# Side-chain preferences at a minibinder interface with nitrilotriacetate monooxygenase component B

This site on nitrilotriacetate monooxygenase component B mixes charged side chains with exposed aromatic rings and stretches of loop backbone. A binder has to cover the nonpolar patches while replacing the water that it strips from the polar groups between them. The design examined here is a 93-residue minibinder that meets the site with two helices and their connecting loop. All structures and binding effects are computed, and none has been tested by experiment.

Target sequence: MSEATLAPHDPRAFRNALGAFATGVCVVTAEVGEERLGMTVNSFSSVSLDPPLVLFSVATAARGIEGWRQAQHYAVNVLAWNQQDVSNRFARAATDKWQGVAVETGVTGAPLIAGAVARFECRAEHQYPGGDHLIFVGRVLRYDLPRPDAEPLVFQAGRYRELTKDHDMTVPADALWLLGW

Starting binder sequence: GISEEEFKAQFRELIKELKADRAAVNKAYDDRVDEILAAHGVEFDPEDNGEFEISEEGEAEFDALDEEYRAKLDALKEEYKGKIRALKEEYNA

The two are predicted to dock like this:
């Protein structure tokens, strides 16, 4: 039997291999009934430009999975380099993830994370099974770039990373981009 | 004042310093997160897109760490705003 195709694999080795692919870090947010949902994911991807579709996936064992199944709208908040604390907060199953988090209300009612690099406000379009995860495809109704000059938070090899090297050689005219921090 | 070329060169050096300082803040935060998780026996695999649970004591430690992180970032922001302002004043002098 060839080990390169359908052979069983060490789950840890597979996870390590998956981690080679650098991703951004997002918090997906929603309001379902009286409950706010929020969860850190690194599974965000574009799907289509026309119609404008994006996706993310959530483990079927996740605490809030039934809320996500029922969400009619949600937002994808792409985190900035200085939002590691936000990322870790929404990775915890704490009962009050939202205490102290600066939020805005989106056009759909979904909460938006202040200070994010980009935010995509979606209507739920499709859900597909993906093994031990559900894939959520959302149709983007509105998006913004609140901090277009901020570097994103990067996740790679199981750790947060920063974009470095080959510094922007263009010198800003003043400190406005720092004030937008 | 200084020339535009001198301003650009000094500005580039300030940005390099800023990026190094912010990277140090982020690394210290990340290392401290690892320490808290280890101290509380929490095994977390971020590749599972999962959440983790930690004790009430661990939550308090994370809350304190997050507050410290924000304070350090705010201080760094104010420090470099001051340095950039001073450099701009020198250029415009």
């Amino acid at each position: 039997m060839s080990e390169a195709t359908l052979a069983p694999h060490d789950p840890r080795a597979f996870r390590n291999a998956l981690g080679a692919f650098a991703t951004g870090v997002c918090v997906v947010t929603a309001e379902v009934g009286e409950e706010r949902l929020g969860m850190t994911v690194n599974s965000f991807s574009s799907v289509s430009l026309d119609p404008p579709l994006v996706l993310f996936s959530v483990a079927t064992a996740a605490r809030g999975i039934e809320g996500w199944r029922q969400a009619q709208h949600y937002a994808v908040n792409v985190l900035a380099w200085n939002q590691q604390d936000v990322s870790n907060r929404f990775a915890r199953a704490a009962t009050d993830k939202w205490q102290g988090v600066a939020v805005e209300t989106g056009v759909t009612g979904a909460p938006l994370i202040a200070g994010a690099v980009a935010r995509f406000e979606c209507r739920a379009e499709h859900q597909y099974p993906g093994g031990d995860h559900l894939i959520f495809v959302g149709r983007v109704l509105r998006y913004d770039l609140p901090r277009p000059d901020a570097e994103p938070l990067v996740f790679q090899a199981g750790r947060y990373r920063e974009l470095t090297k080959d510094h922007d050689m263009t010198v800003p005219a003043d400190a406005l981009w720092l004030l937008g921090w | 004042g200084i020339s535009e070329e001198e301003f650009k060169a000094q500005f580039r050096e300030l940005i390099k310093e800023l990026k190094a300082d912010r990277a140090a803040v982020n690394k210290a935060y990340d290392d401290r997160v690892d320490e808290i998780l280890a101290a509380h026996g929490v095994e977390f695999d971020p590749e599972d897109n999962g959440e983790f649970e930690i004790s009430e004591e661990g939550e308090a430690e994370f809350d304190a760490l997050d507050e410290e992180y924000r304070a350090k970032l705010d201080a760094l922001k104010e420090e470099y705003k001051g340095k950039i302002r001073a450099l701009k004043e020198e250029y415009n002098a």

Every mutation is in the binder. Each candidate is built from, and compared with, the best design so far, called the baseline.

## The helical face

The first candidate carries L76V in helix 2, where the leucine rests against target W181. The predicted verdict is an equivalent binder, so the baseline is unchanged. The shorter valine has no consistent target contact, which suggests that this contact with W181 is dispensable.

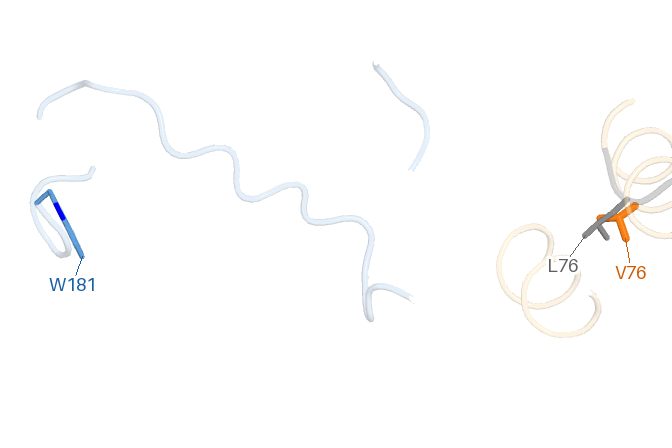
L76V beside target W181, with the old side chain in gray, the new one in orange and the target in blue. Only one of the repeated predictions is pictured each time, with dashes for its possible hydrogen bonds; a bond that most other predictions lack is treated as absent in the text.

D48N/Y69Q changes a loop aspartate that grazes target A59 and H133, and a helix 2 tyrosine that lies against target N82 and D85. The variant is predicted to lose much of its affinity and is set aside. It cannot be placed reliably on the target, so no new contacts explain the loss, and either mutation could be responsible.

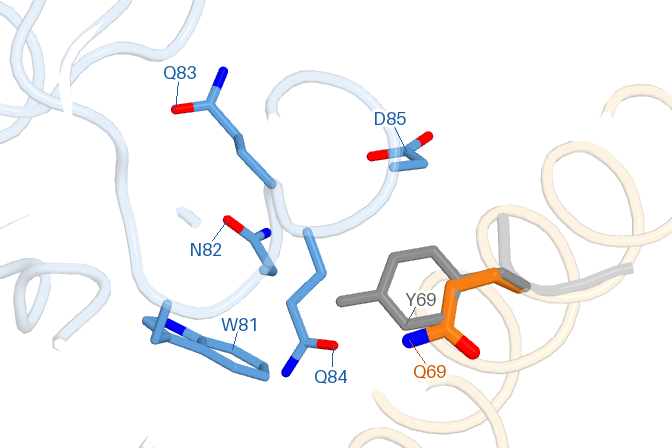
Y69Q laid onto the baseline pose, near target W81, N82, Q84 and D85.

D30S replaces a helix 1 aspartate that forms a salt bridge with target R159. Predicted affinity stands above that of the baseline, and D30S is carried forward. The serine hydrogen bonds to R159, while binder N49 gains hydrogen bonds to target S43 and the backbone of target A59. Binder D31 and D34 already pair with the same arginine, so a neutral side chain may ease repulsion among the carboxylates while keeping a polar contact.

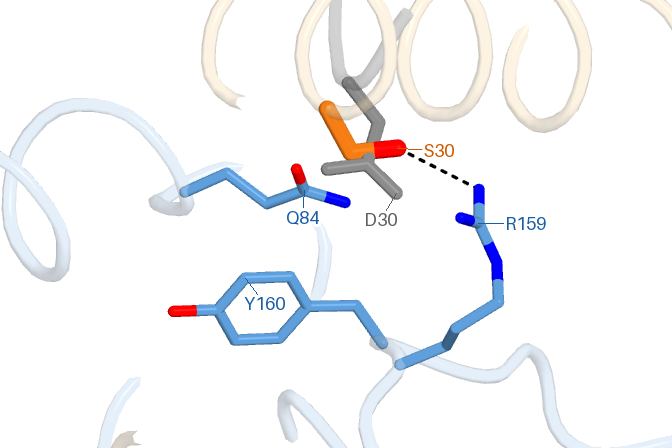
D30S with target Q84, R159 and Y160.

D31L/F62V alters the neighboring aspartate, also paired with target R159, and a helix 2 phenylalanine that covers target N88 and R92. In silico, the pair should lower affinity, and it is not kept. Binder L31 finds no lasting partner, and V62 hardly reaches target R92. The lost salt bridge and the lost ring contact are both plausible causes.

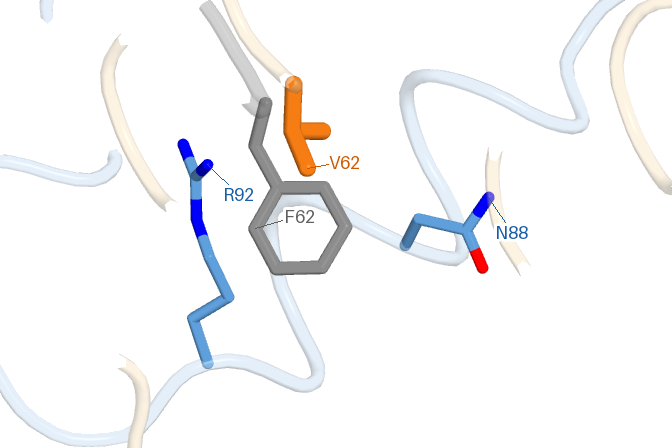
F62V with target N88 and R92.

## The target's C-terminal segment and the binder loop

In K19F/F44Y, the original helix 1 lysine pairs with target E151, and the loop phenylalanine touches target A91. The computed verdict is an improved binder, and both mutations enter the baseline. Binder F19 lies against target K165, Y44 keeps the contact with target A91, and the adjoining loop gains contacts with target R15, N42 and F155. Packing against the lysine's hydrocarbon chain or a better-seated loop may outweigh the lost salt bridge, but neither mutation is isolated.

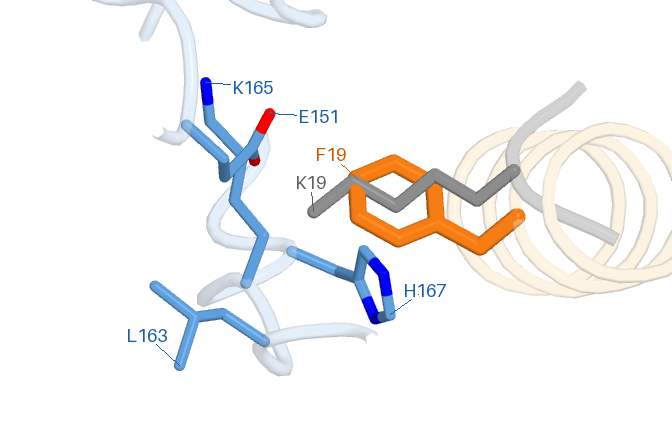
K19F with target E151, L163, K165 and H167.

Y44I/E51H changes that tyrosine and a loop glutamate. Binder E51 sits against target M39, A91 and A93, hydrogen bonds to the backbone of target R63, and pairs with target K97. The variant is expected to lose affinity sharply and is dropped. Binder I44 makes no persistent contact, and H51 only brushes target R63, A91 and A93. A mostly neutral histidine is probably a poor substitute for the carboxylate, although losing the ring at position 44 may also matter.

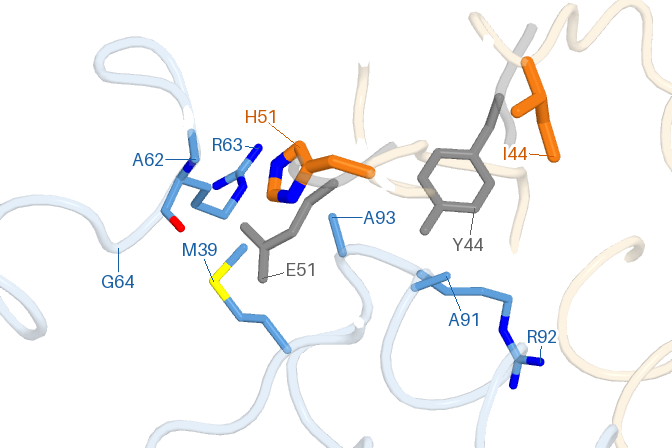
E51H and Y44I with target M39, R63, A91, R92 and A93.

I84F enlarges a helix 2 residue in marginal contact with target L176. Modeled affinity stands about level with that of the baseline, so I84 stays. The phenylalanine packs against target A173 and L176, but this extra nonpolar contact apparently brings little net benefit.

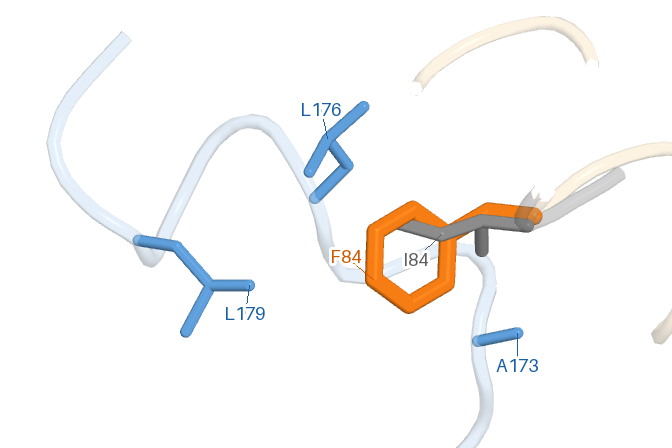
I84F with target A173, L176 and L179.

E47S/K88E replaces a loop glutamate that contacts target R15 and L18 and hydrogen bonds to target N42, together with a helix 2 lysine that skims target A173 and D174. In silico, the pair should raise affinity, and both mutations are retained. Binder S47 makes only slight contact with target R15 and N42, whereas E88 hydrogen bonds to the backbone of target A173. Binder F7 and F11 also gain contact with target T170. A better hold on the C-terminal segment may explain the gain, as may less crowding of negative charge in the binder loop.

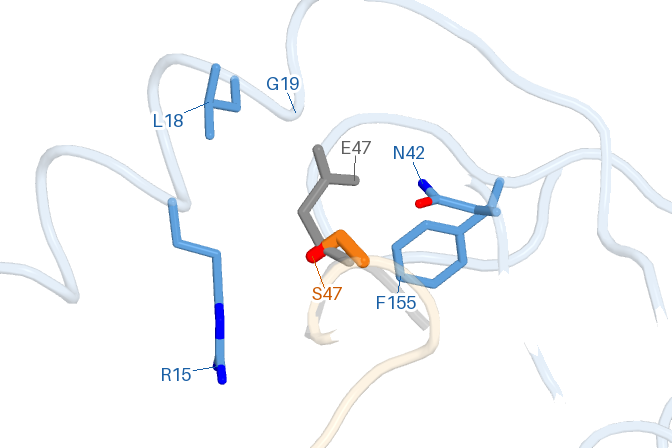
E47S with target R15, L18, N42 and F155.

## The surfaces around target Q84, R92 and F155

N26Y/D63E changes a residue in each helix. Binder N26 touches target Q84 and hydrogen bonds to target E162 and the W81 backbone, while binder D63 pairs with target R92. The predicted verdict is an impaired binder, and the baseline holds. The tyrosine spreads over target W81, Q84, L153 and Y160 through E162, making different hydrogen bonds, and the glutamate pairs with both target R89 and R92. These broader contacts do not explain the decline, though the small amide's original hydrogen bonds may be hard to replace.

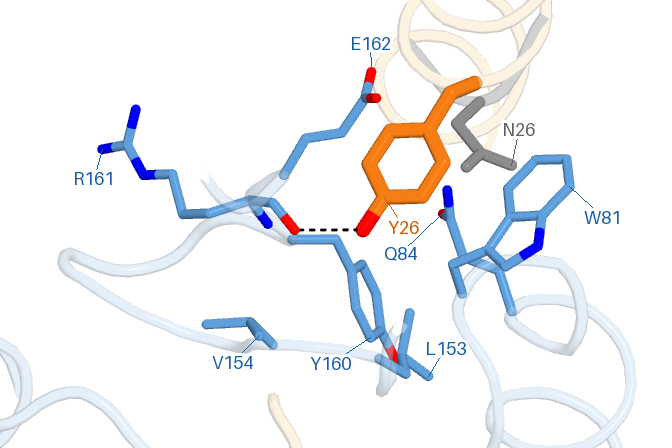
N26Y with target W81, Q84, L153, Y160, R161 and E162.

D45Y/D48E alters two loop aspartates. Binder D45 lies against target F155, and D48 pairs with target R15 while its backbone hydrogen bonds to target H133. The variant is predicted to lose affinity and is not adopted. The tyrosine contacts target R15, and the glutamate merely grazes target A59 and H133. Position 48 keeps its charge but loses its salt bridge, which could reflect either the longer side chain or competition from the tyrosine.

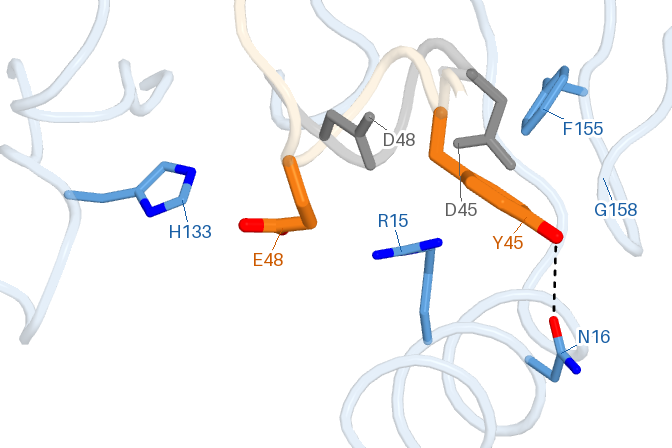
D48E and D45Y with target R15, H133 and F155.

D45Y/F62T combines the same change beside target F155 with replacement of the ring that covers target N88 and R92. Computed affinity stands below that of the baseline, which remains in place. The tyrosine again meets target R15, and the threonine hydrogen bonds to target R92. Both candidates that shrink binder F62 fare worse, as do both with D45Y, so either position could account for the loss.

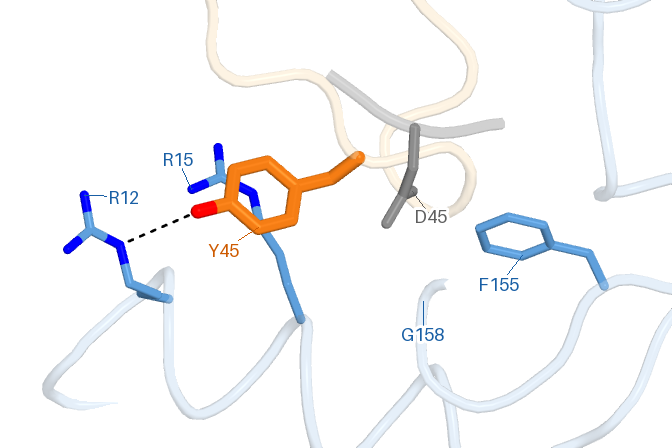
D45Y with target R12, R15, F155 and G158.

F52L changes a loop residue that packs against target A91 and R92 and forms backbone-to-backbone hydrogen bonds with target A91 and A93. In silico, it should lower affinity, so F52 stays. Leucine preserves those hydrogen bonds and the R92 contact but loses the packing against A91, and other loop contacts shift. The broad, flat ring probably seats the loop better than a branched side chain does.

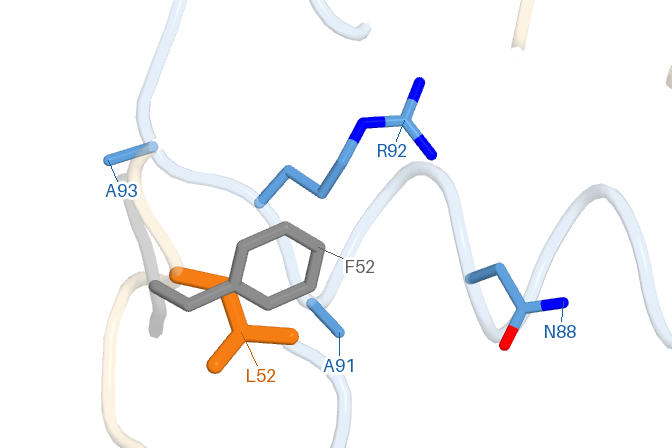
F52L with target N88, A91, R92 and A93.

F19M/P46Q replaces the helix 1 ring lying against target K165 and H167, and a loop proline that rests on target F155 and Y160. The modeled verdict is an impaired binder, and neither mutation is kept. The methionine retains only K165, while the glutamine reaches target V25, T40 and F155 and hydrogen bonds to Y160. A more flexible loop, reduced packing at position 19, or both may outweigh these additions.

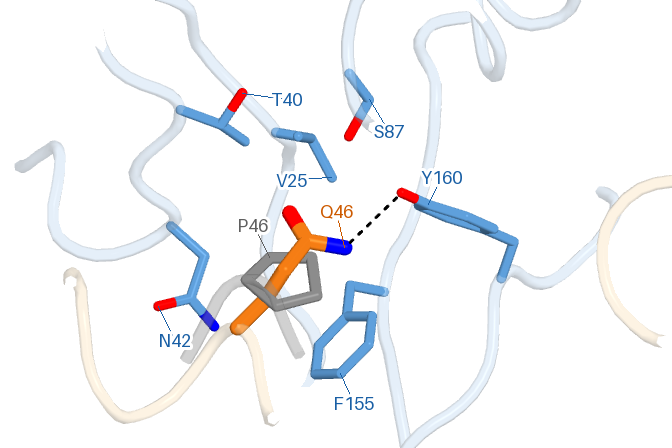
P46Q with target V25, T40, F155 and Y160.

## The charged contacts at target K97, E151 and D85

E51K/D66S reverses the charge of the loop glutamate that pairs with target K97, and neutralizes a helix 2 aspartate that touches target D85 and pairs with target R92. The variant is expected to lose a great deal of affinity and is discarded. Binder K51 has only a glancing contact with target A59, and S66 hydrogen bonds to target D85 with no salt bridge. Both candidates lacking E51 fare far worse, which suggests that the site prefers a carboxylate there, although each carries a second mutation.

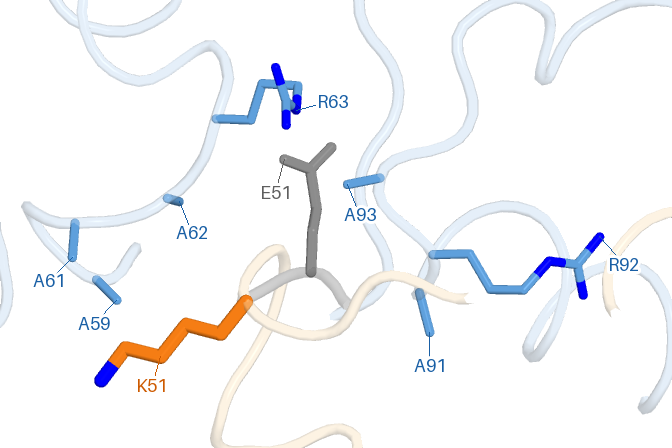
E51K with target A59, R63, A91, R92 and A93.

In R22F/E88W, the original helix 1 arginine lies against target W81, pairs with target E151 and hydrogen bonds to the backbone of target L179. The helix 2 glutamate bonds to the backbone of target A173. Predicted affinity stands below that of the baseline, which is unchanged. The phenylalanine keeps only the W81 contact, and the new tryptophan has no stable partner. Aromatic bulk apparently fails to repay the lost polar interactions at one or both positions.

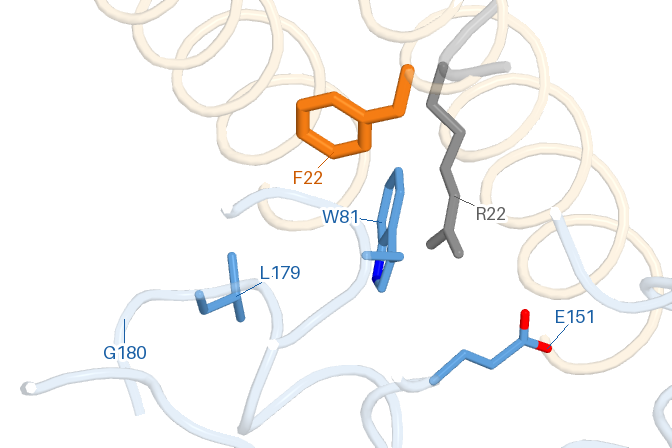
R22F with target W81, E151, L179 and G180.

Y29K/R70N replaces a helix 1 tyrosine resting on target Q84 and D85, and a helix 2 arginine that pairs with D85 and hydrogen bonds to the backbone of target N82. In silico, the pair should lower affinity greatly, and it is not carried forward. No reliable bound structure emerges, so new contacts cannot be assigned. Disturbing both helices where they converge on target D85 is a plausible cause.

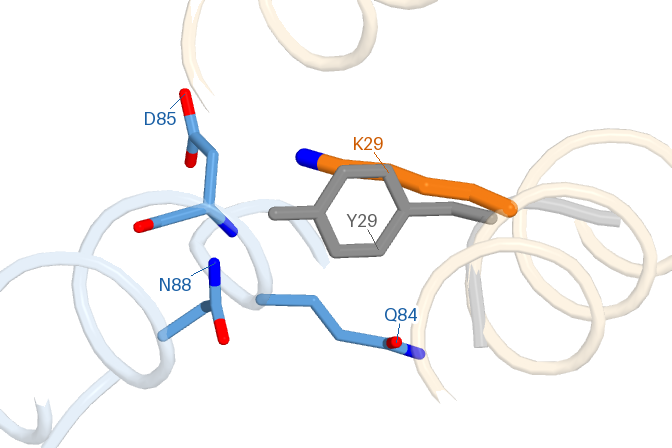
Y29K laid onto the baseline pose, near target Q84, D85 and N88.

## The interface as a whole

The best design overall carries K19F/D30S/F44Y/E47S/K88E. It is predicted to bind far better than the starting design, and its interface is modeled with confidence.

Final binder sequence: GISEEEFKAQFRELIKELFADRAAVNKAYSDRVDEILAAHGVEYDPSDNGEFEISEEGEAEFDALDEEYRAKLDALKEEYKGKIRALEEEYNA

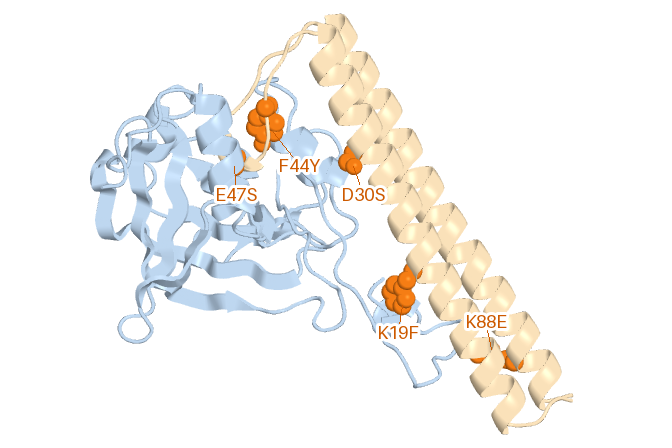
The final complex, with the target in pale blue, the binder in pale orange and side chains that differ from the start as orange spheres.

In the binder loop, the predictions favor an aromatic F52 against target A91 and R92, a preference supported by a single mutation. Paired mutations point less directly to a carboxylate at binder position 51 for target K97, short acids at 45 and 48, a ring at 44, and a proline at 46 against target F155 and Y160. Binder N49, never varied, hydrogen bonds to target N42, S43 and A59.

On the helices, the predictions favor a small neutral serine at position 30, beside the acidic binder residues D31 and D34 that engage target R159. Paired changes also support binder R22 and N26 near target W81, binder Y29, Y69 and R70 around target D85, and binder F62 with neighboring acids at target R92. An aromatic residue at binder position 19 and a glutamate at 88 appear to suit the target's C-terminal segment, while the nonpolar exchanges at 76 and 84 make little difference.

The predictions disfavor candidates that strip the rings and complementary charges facing target D85, R92 and K97, or that trade fitted hydrogen bonds for bulk. At this site, a larger contact surface alone does not reliably raise predicted affinity.